# Side-chain swaps in a nanobody against a DUF3820 family protein

The target is a DUF3820 family protein from Pseudomonadota.

Target sequence: MNPEKLKLLVAREMPFGKYQGRLLADLPGDYLNWFARQGFPAGELGSLLALMHEIDHNGLSALLDPLRTRPREPLRPGPSKTPIRFN

Starting nanobody, numbered sequentially along the chain: QVQLVESGGGPVEAGGSLRLSCAASGRSLDDYNSAWFRQAPGKEREFLSVLYTSPGYTSIADSVKGRFTMSRDPAKITVYLQMNGLKPEDTAVYYCAAGPADSYIPATGRGVDLDWGQGTQVTVSS

Modelled complex:
């Protein structure tokens, strides 16, 4: 696992959508699962989201804690439960 | 729901440049996320770029990064695809697509309700 990519998960913010501005590492698991079903975005963002999905799916999020420069943002009930977007 | 009109295609010599334009008929694209795709004969449709209107985030496919750039005019009426260093392999029909501002546009262009333009032909001669 590339440690430089792991650092990006706790440094890069989601650039669009309902969680715009939240660190990629703080994205809700349901949202990551939704991307997995729809297909991740092309390019670097997509590769980072796919990596975060694997980390979250395997219960490994704590591996990111030593890399954080700020405390983990708590999940809010509303946003963390937002349903899959429909076509 | 929105009619998209592409323009700017045509023949061009290898190494040349073209700027493709896409506009909604008489409407701002502010309420839409926009994307460019292309399709060469006998090949699957290829994602090129996307612009998410809020906050104006753009992304470009690795295959054309450094040569193609997506942008939007300040009035948000027209989106552009600037294509530099064109190669014969870039010969294709180029399509603009738009979806609602709160929707995701996957690289496949499938599984979402997108409005598509009719396409503009780009032909790069060697």
């Amino acid at each position: 696992m590339n440690p430089e990519k792991l650092k990006l998960l706790v440094a890069r913010e989601m650039p669009f959508g309902k969680y715009q501005g939240r660190l990629l590492a703080d994205l809700p698991g349901d949202y990551l699962n939704w991307f997995a079903r729809q297909g991740f975005p092309a390019g670097e963002l997509g590769s980072l989201l796919a990596l975060m999905h694997e980390i979250d799916h395997n219960g490994l999020s704590a591996l990111l804690d030593p890399l954080r420069t700020r405390p983990r943002e708590p999940l809010r009930p509303g946003p963390s439960k937002t349903p899959i977007r429909f076509n | 729901q929105v009619q998209l009109v592409e323009s700017g295609g045509g023949p061009v010599e290898a190494g040349g440049s073209l700027r493709l334009s896409c506009a909604a008929s008489g409407r701002s694209l502010d309420d839409y996320n926009s994307a460019w795709f292309r399709q060469a004969p006998g090949k699957e449709r290829e994602f090129l770029s996307v612009l998410y209107t809020s906050p104006g985030y753009t992304s470009i496919a690795d295959s054309v990064k450094g040569r193609f750039t997506m942008s939007r005019d300040p009035a948000k009426i027209t989106v552009y695809l600037q294509m530099n260093g064109l190669k014969p392999e870039d010969t294709a029909v180029y399509y603009c697509a738009a979806g609602p501002a709160d929707s995701y546009i996957p690289a496949t262009g499938r599984g979402v309700d997108l409005d598509w333009g009719q396409g503009t032909q780009v032909t790069v001669s060697s």

Nothing here is measured: all structures and effects on binding are computed predictions.

## Y57N

The binder's Y57, in CDR2, rests against target P15, F16 and L45. Relative to the starting design, our reference, would Y57N be expected to raise or lower binding?

Lower it, most likely. No reliable pose emerges, perhaps because the small, polar asparagine cannot cover this nonpolar patch.

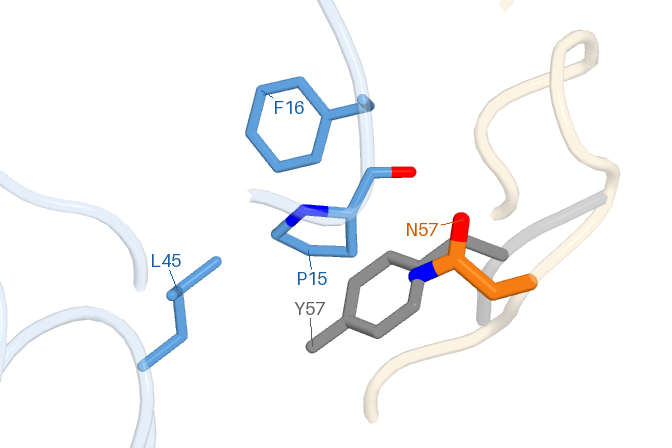
Y57N overlaid on the earlier pose near target P15, F16 and L45, with the old side chain gray, the new one orange and target residues blue. The close-ups each come from a single predicted structure, whose polar contacts are dashed; the text counts only contacts that most of the models share.

## P106Y

The binder's P106, in CDR3, only grazes target Q38. With P106Y, is the mutant predicted to be a stronger or weaker binder?

Weaker, by prediction, and its placement is uncertain. Tyrosine may be too bulky here, or may change the loop's shape.

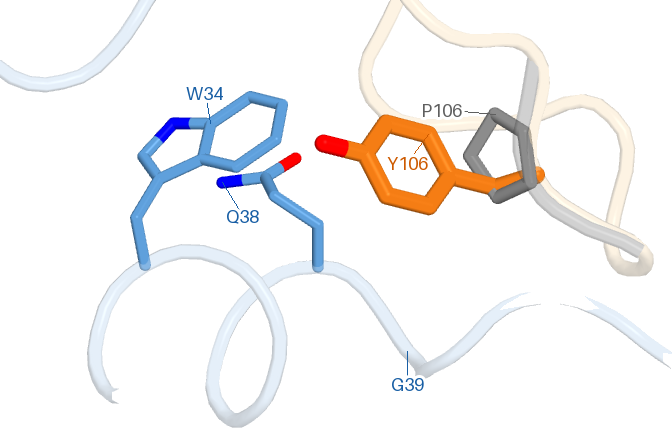
P106Y overlaid on the earlier pose near target W34, Q38 and G39.

## S54R and S103T

The binder's S54 brushes target F16 and Q20, while its S103 has no consistent partner. Before ordering S54R with S103T, ask: are they expected to hurt binding?

No, the predicted effect is essentially neutral, and the reference stays. The pose shifts, but R54 keeps the same faint contacts and T103 merely skims target I84 and F86.

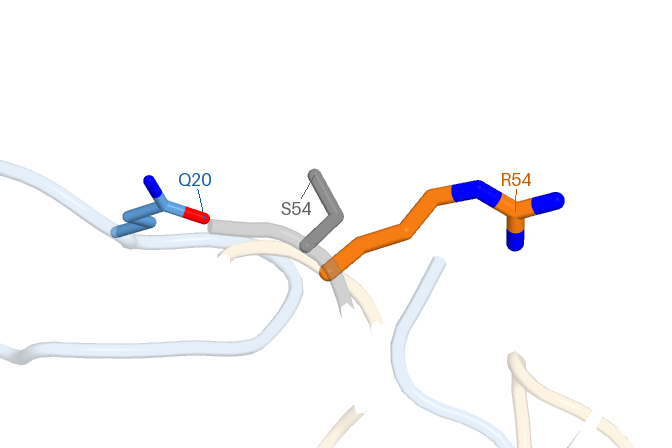
S54R beside target Q20.

## Y104L

The binder's Y104, in CDR3, nestles among target F16, W34, F35, Q38 and P41 and hydrogen-bonds to the backbone of G39. Is Y104L predicted to raise or lower binding?

Lower it sharply, most likely. The mutant has no dependable pose. Leucine lacks both the ring that suits this aromatic pocket and the hydroxyl for a hydrogen bond.

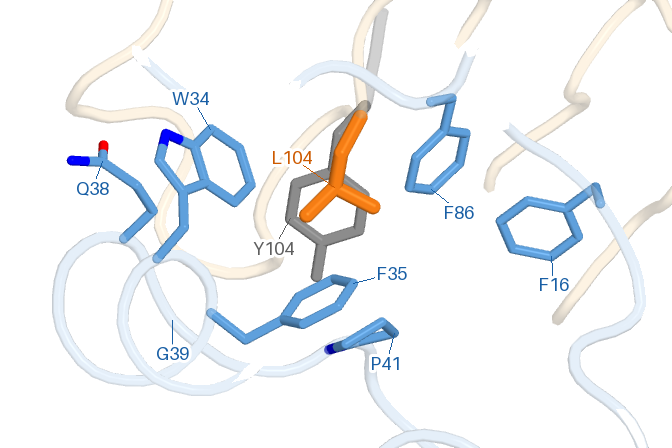
Y104L among target F16, W34, F35, Q38, G39, P41 and F86.

## Y104F

Y104F keeps a ring at that same binder position but removes the hydroxyl. Is this modelled as a stronger or weaker binder?

Weaker, the prediction says, again without a settled pose. The loss is smaller than with leucine, suggesting that both the ring and the hydrogen bond to target G39 contribute.

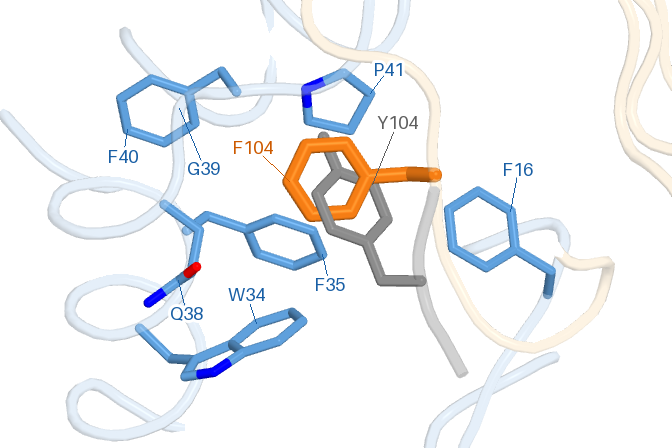
Y104F among target F16, W34, F35, Q38, G39, F40 and P41.

## Y52F, S59D, S103F and G111S

The binder's Y52 leans on target F16 and its S59 grazes A42; its S103 and G111 make no lasting contact. Are Y52F, S59D, S103F and G111S together expected to hurt binding?

Yes, predicted binding suffers, and the pose becomes unclear. Aspartate might be repelled by nearby target E44, but no single swap can be blamed.

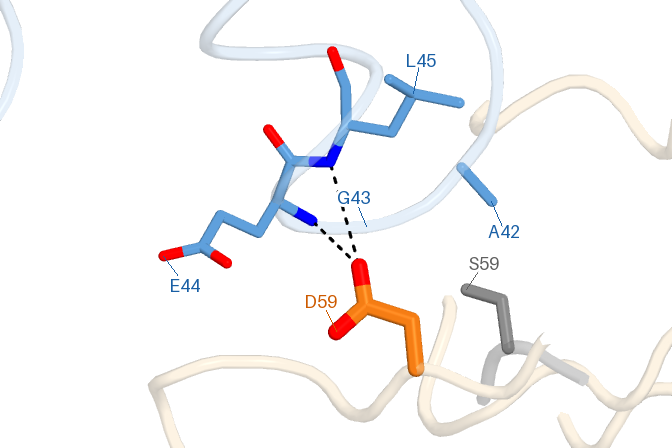
S59D near target A42, G43, E44 and L45.

## S54A and Y57M

The binder's S54 lightly meets target F16 and Q20, and its Y57 covers P15, F16 and L45. Would S54A with Y57M be expected to raise or lower binding?

Lower it, most likely, with no convincing pose. Flexible methionine may be a poor substitute for a flat ring, though S54A could share responsibility.

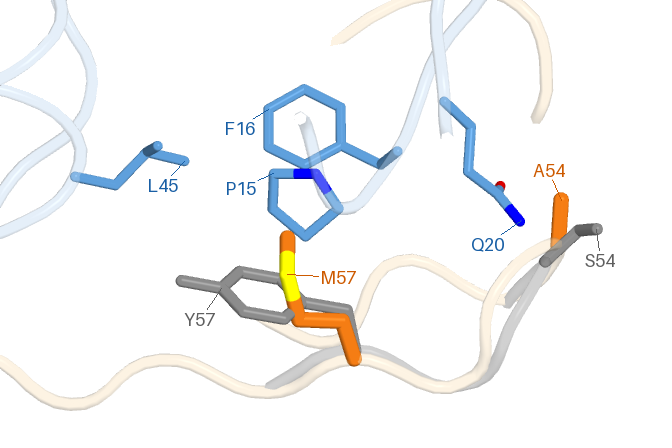
Y57M and S54A overlaid on the earlier pose near target P15, F16, Q20 and L45.

## P55S

The binder's P55, in CDR2, sits against target P15 and Q20. Would you predict the P55S mutant to be stronger or weaker?

Stronger, as modelled, so it becomes the reference. S55 still lies against target P15 and now hydrogen-bonds to its backbone. Proline has no hydrogen-bond donor, so serine probably satisfies a carbonyl that proline could not.

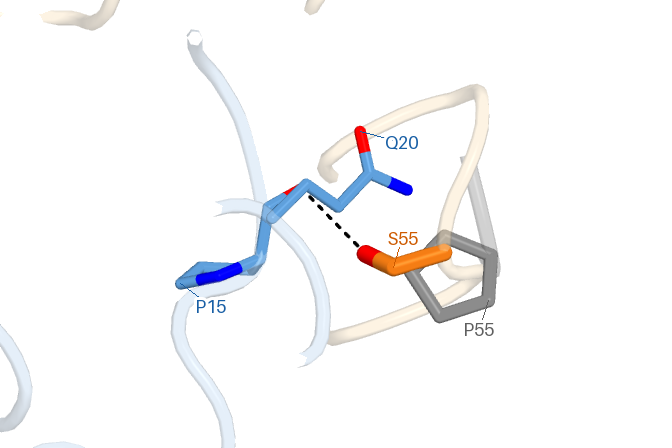
P55S near target P15 and Q20, with the old binder overlaid on the new pose.

## Y57F and S103P

In this reference, the binder's Y57 contacts target P15 and L45, and its S103 brushes F16. Before Y57F and S103P go on an order sheet, are they predicted to hurt binding?

Yes, predicted binding suffers badly, and no reliable pose remains. The tyrosine hydroxyl may matter, or proline may distort the backbone beside the binder's Y104; this mutant cannot separate the two.

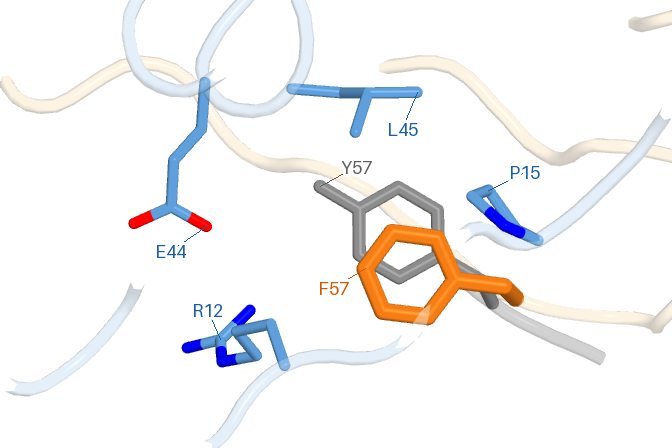
Y57F near target R12, P15, E44 and L45.

## Y57N, with S55 present

The binder's Y57 lies on target P15 and L45, now with S55 nearby. In this setting, would Y57N be expected to raise or lower binding?

Lower it greatly, most likely, and the placement is again uncertain. The hydrogen bond from S55 apparently cannot make up for losing the tyrosine.

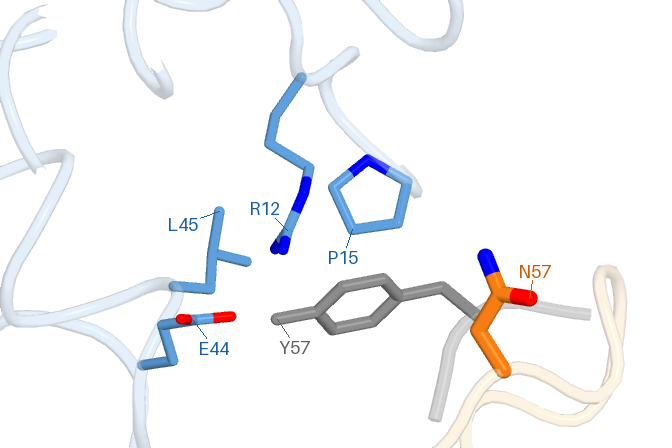
Y57N near target R12, P15, E44 and L45.

## S54R, D102E, I105V and A107D

The binder's S54 hydrogen-bonds to target Q20, and its D102 skims F16, G17 and T82. Its I105 and A107 form backbone-to-backbone hydrogen bonds with target A42 and F40 respectively, and A107 also rests on A42. Are S54R, D102E, I105V and A107D expected to make a stronger or weaker binder?

Stronger, by prediction, and all four enter the reference. V105 keeps its bond, D107 stays on target A42, E102 still skims F16 and G17, and the binder's Y104 gains contact with F40. Yet the hydrogen bonds to target Q20 and F40 vanish, as does the binder's F47 contact with G43. The contacts do not explain the gain or single out a swap.

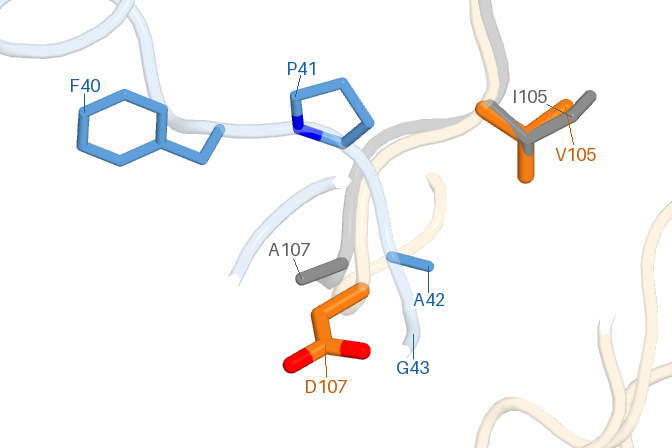
A107D and I105V near target F40, P41, A42 and G43.

## S103M

The binder's S103 has only glancing contact with target F16. Is S103M expected to hurt binding?

Yes, binding is predicted to fall. Methionine finds no steady partner, so its extra bulk seems to buy nothing.

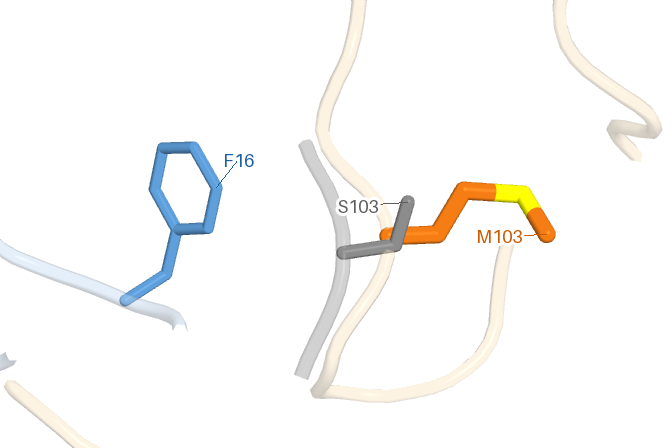
S103M beside target F16.

## R54F and D107W

The binder's R54 grazes target Q20, and its D107 rests on A42. Would R54F with D107W be expected to raise or lower binding?

Lower it steeply, most likely, leaving no credible pose. Tryptophan may crowd the target loop around A42, but the phenylalanine could also be responsible.

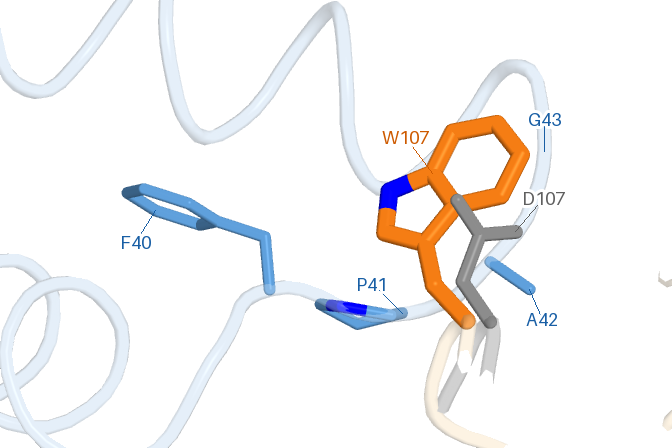
D107W near target F40, P41, A42 and G43.

## S103G

S103G removes the binder side chain at a position that just brushes target F16. Is the result computed to be stronger or weaker?

Stronger, in the prediction, and this becomes the reference. G103 still brushes F16, while the binder's D107 gains a hydrogen bond to the backbone of target G43. Glycine may let CDR3 settle more comfortably, consistent with no larger replacement here appearing in an improved mutant.

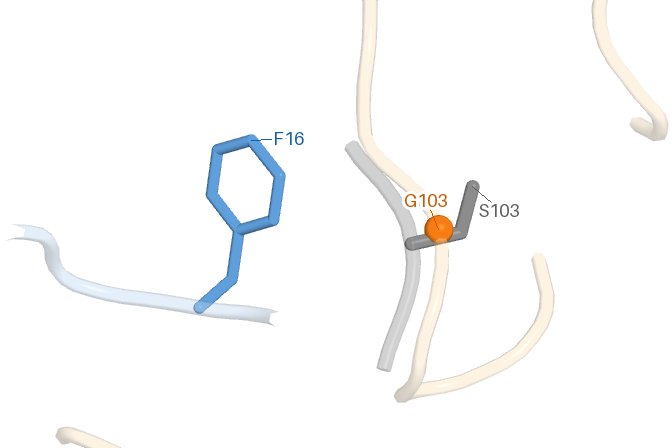
S103G beside target F16.

## L114I

The binder's L114, in CDR3, has no regular contact with the target. Before ordering L114I, ask: is it expected to hurt binding?

Yes, predicted binding suffers greatly. I114 also stays clear of the target. The binder's D107 trades its hydrogen bond to target G43 for a backbone one with F40, and its Y52 picks up L45. Isoleucine may reshape this version of the loop, but the contacts do not explain so large a loss.

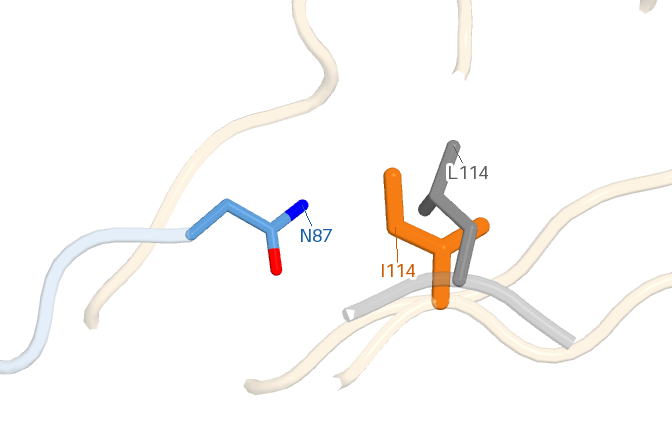
L114I shown with target N87.

## R54S, V105I, P106G and D107A

The binder's R54 grazes target Q20, its V105 pairs with the A42 backbone, and its P106 skims F40, P41 and A42. Its D107 rests on A42 and bonds to G43. Are R54S, V105I, P106G and D107A predicted to raise or lower binding?

Lower it, most likely. The pose shifts: S54 regains its hydrogen bond to target Q20 and I105 keeps the A42 pairing, but A107 lacks the bond to G43. That loss, or a looser loop with G106, could be the cause.

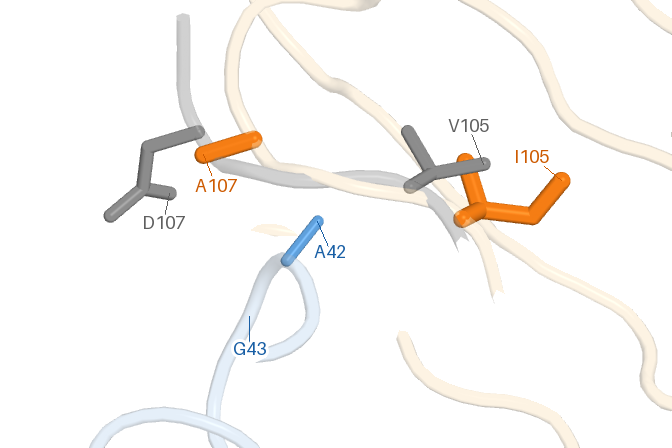
D107A and V105I near target A42 and G43.

## P106T and L114I

The binder's P106 lightly touches target F40, P41 and A42, while its L114 has no steady partner. Would P106T with L114I be expected to give a stronger or weaker binder?

Stronger, as computed, and both swaps join the reference. In a shifted pose, T106 settles against target G39 and I114 grazes N87. The binder's Y104 exchanges packing on G39 for F86, its R110 hydrogen-bonds to the Q38 backbone, and its Y52 reaches L45.

Since L114I alone fares so poorly, P106T makes the difference in this pair, perhaps by letting CDR3 rearrange without the bulk of a tyrosine. Threonine's effect without I114 is unknown.

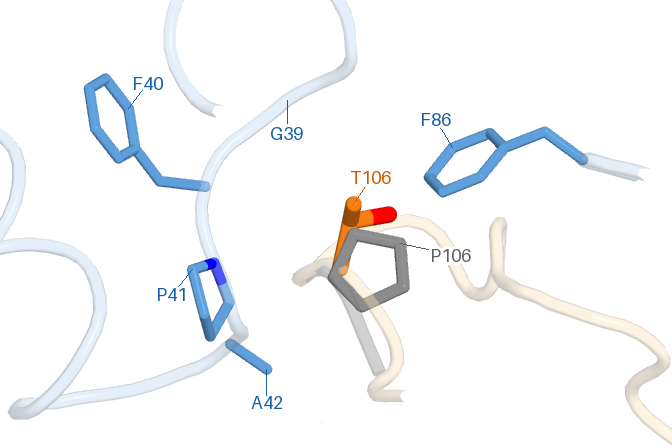
P106T near target G39, F40, P41, A42 and F86.

## G111Q and V112A

The binder's G111 now shares a backbone hydrogen bond with target N87, and its V112 lies against F86. Are G111Q and V112A expected to hurt binding?

Yes, predicted binding drops, so the reference stands. Neither new residue holds the target. The binder's Y104 moves from F86 back to G39, its T106 loses G39, and its R110 loses the bond to Q38. Glycine's flexibility, valine's nonpolar surface or both probably help secure the target's C-terminal tail.

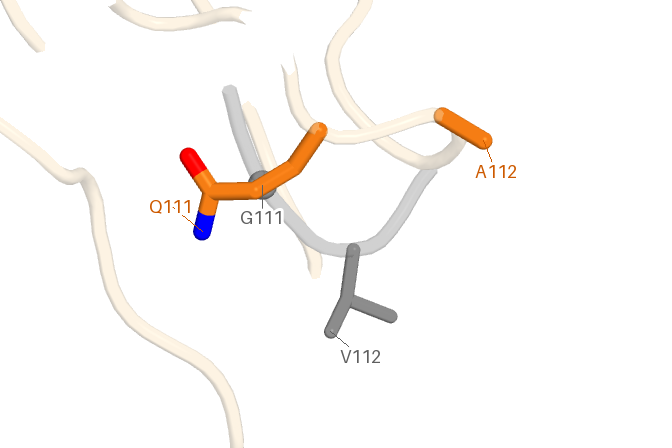
V112A and G111Q, with the old binder overlaid on the new pose.

## What this target wants from a binder

The best design carries S54R, P55S, D102E, S103G, I105V, P106T, A107D and L114I. It is predicted to bind far better than the starting nanobody, with a confidently modelled interface.

Its sequence: QVQLVESGGGPVEAGGSLRLSCAASGRSLDDYNSAWFRQAPGKEREFLSVLYTRSGYTSIADSVKGRFTMSRDPAKITVYLQMNGLKPEDTAVYYCAAGPAEGYVTDTGRGVDIDWGQGTQVTVSS

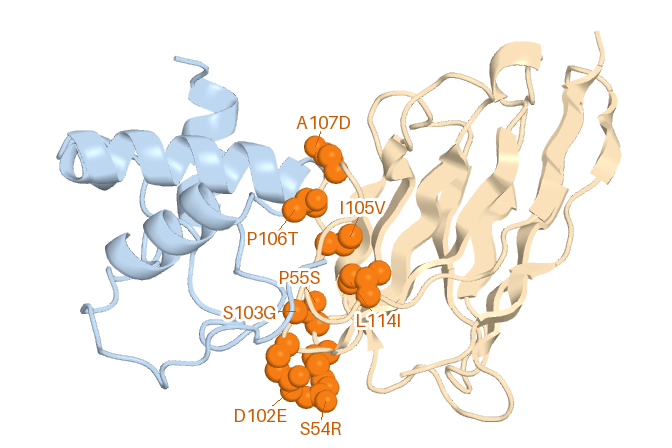
The final complex, with the target pale blue, the binder pale orange and side chains that differ from the start as orange spheres.

The predictions favor tyrosine at binder position 104, with its ring among target F16, W34, F35, F40, P41 and F86 and a hydrogen bond to G39. In CDR2, they favor keeping Y52 and Y57 on the nonpolar patch around target P15, alongside a small hydrogen-bond donor, S55.

Much of the remaining recognition involves the target's backbone. The binder's V105 bonds to A42, D107 to G43, R110 to Q38 and G111 to N87. Nonpolar contacts complete the interface, with the binder's framework F47 on target A42 and G43 and its V112 on F86. The favored CDR3 also has glycine at 103 and threonine at 106.

The predictions argue against replacing the binder's Y57 or Y104, adding bulk at 103 or 106, changing G111 and V112 together, or introducing I114 without T106. Large aromatics at 54 and 107 are also disfavored, at least as a pair.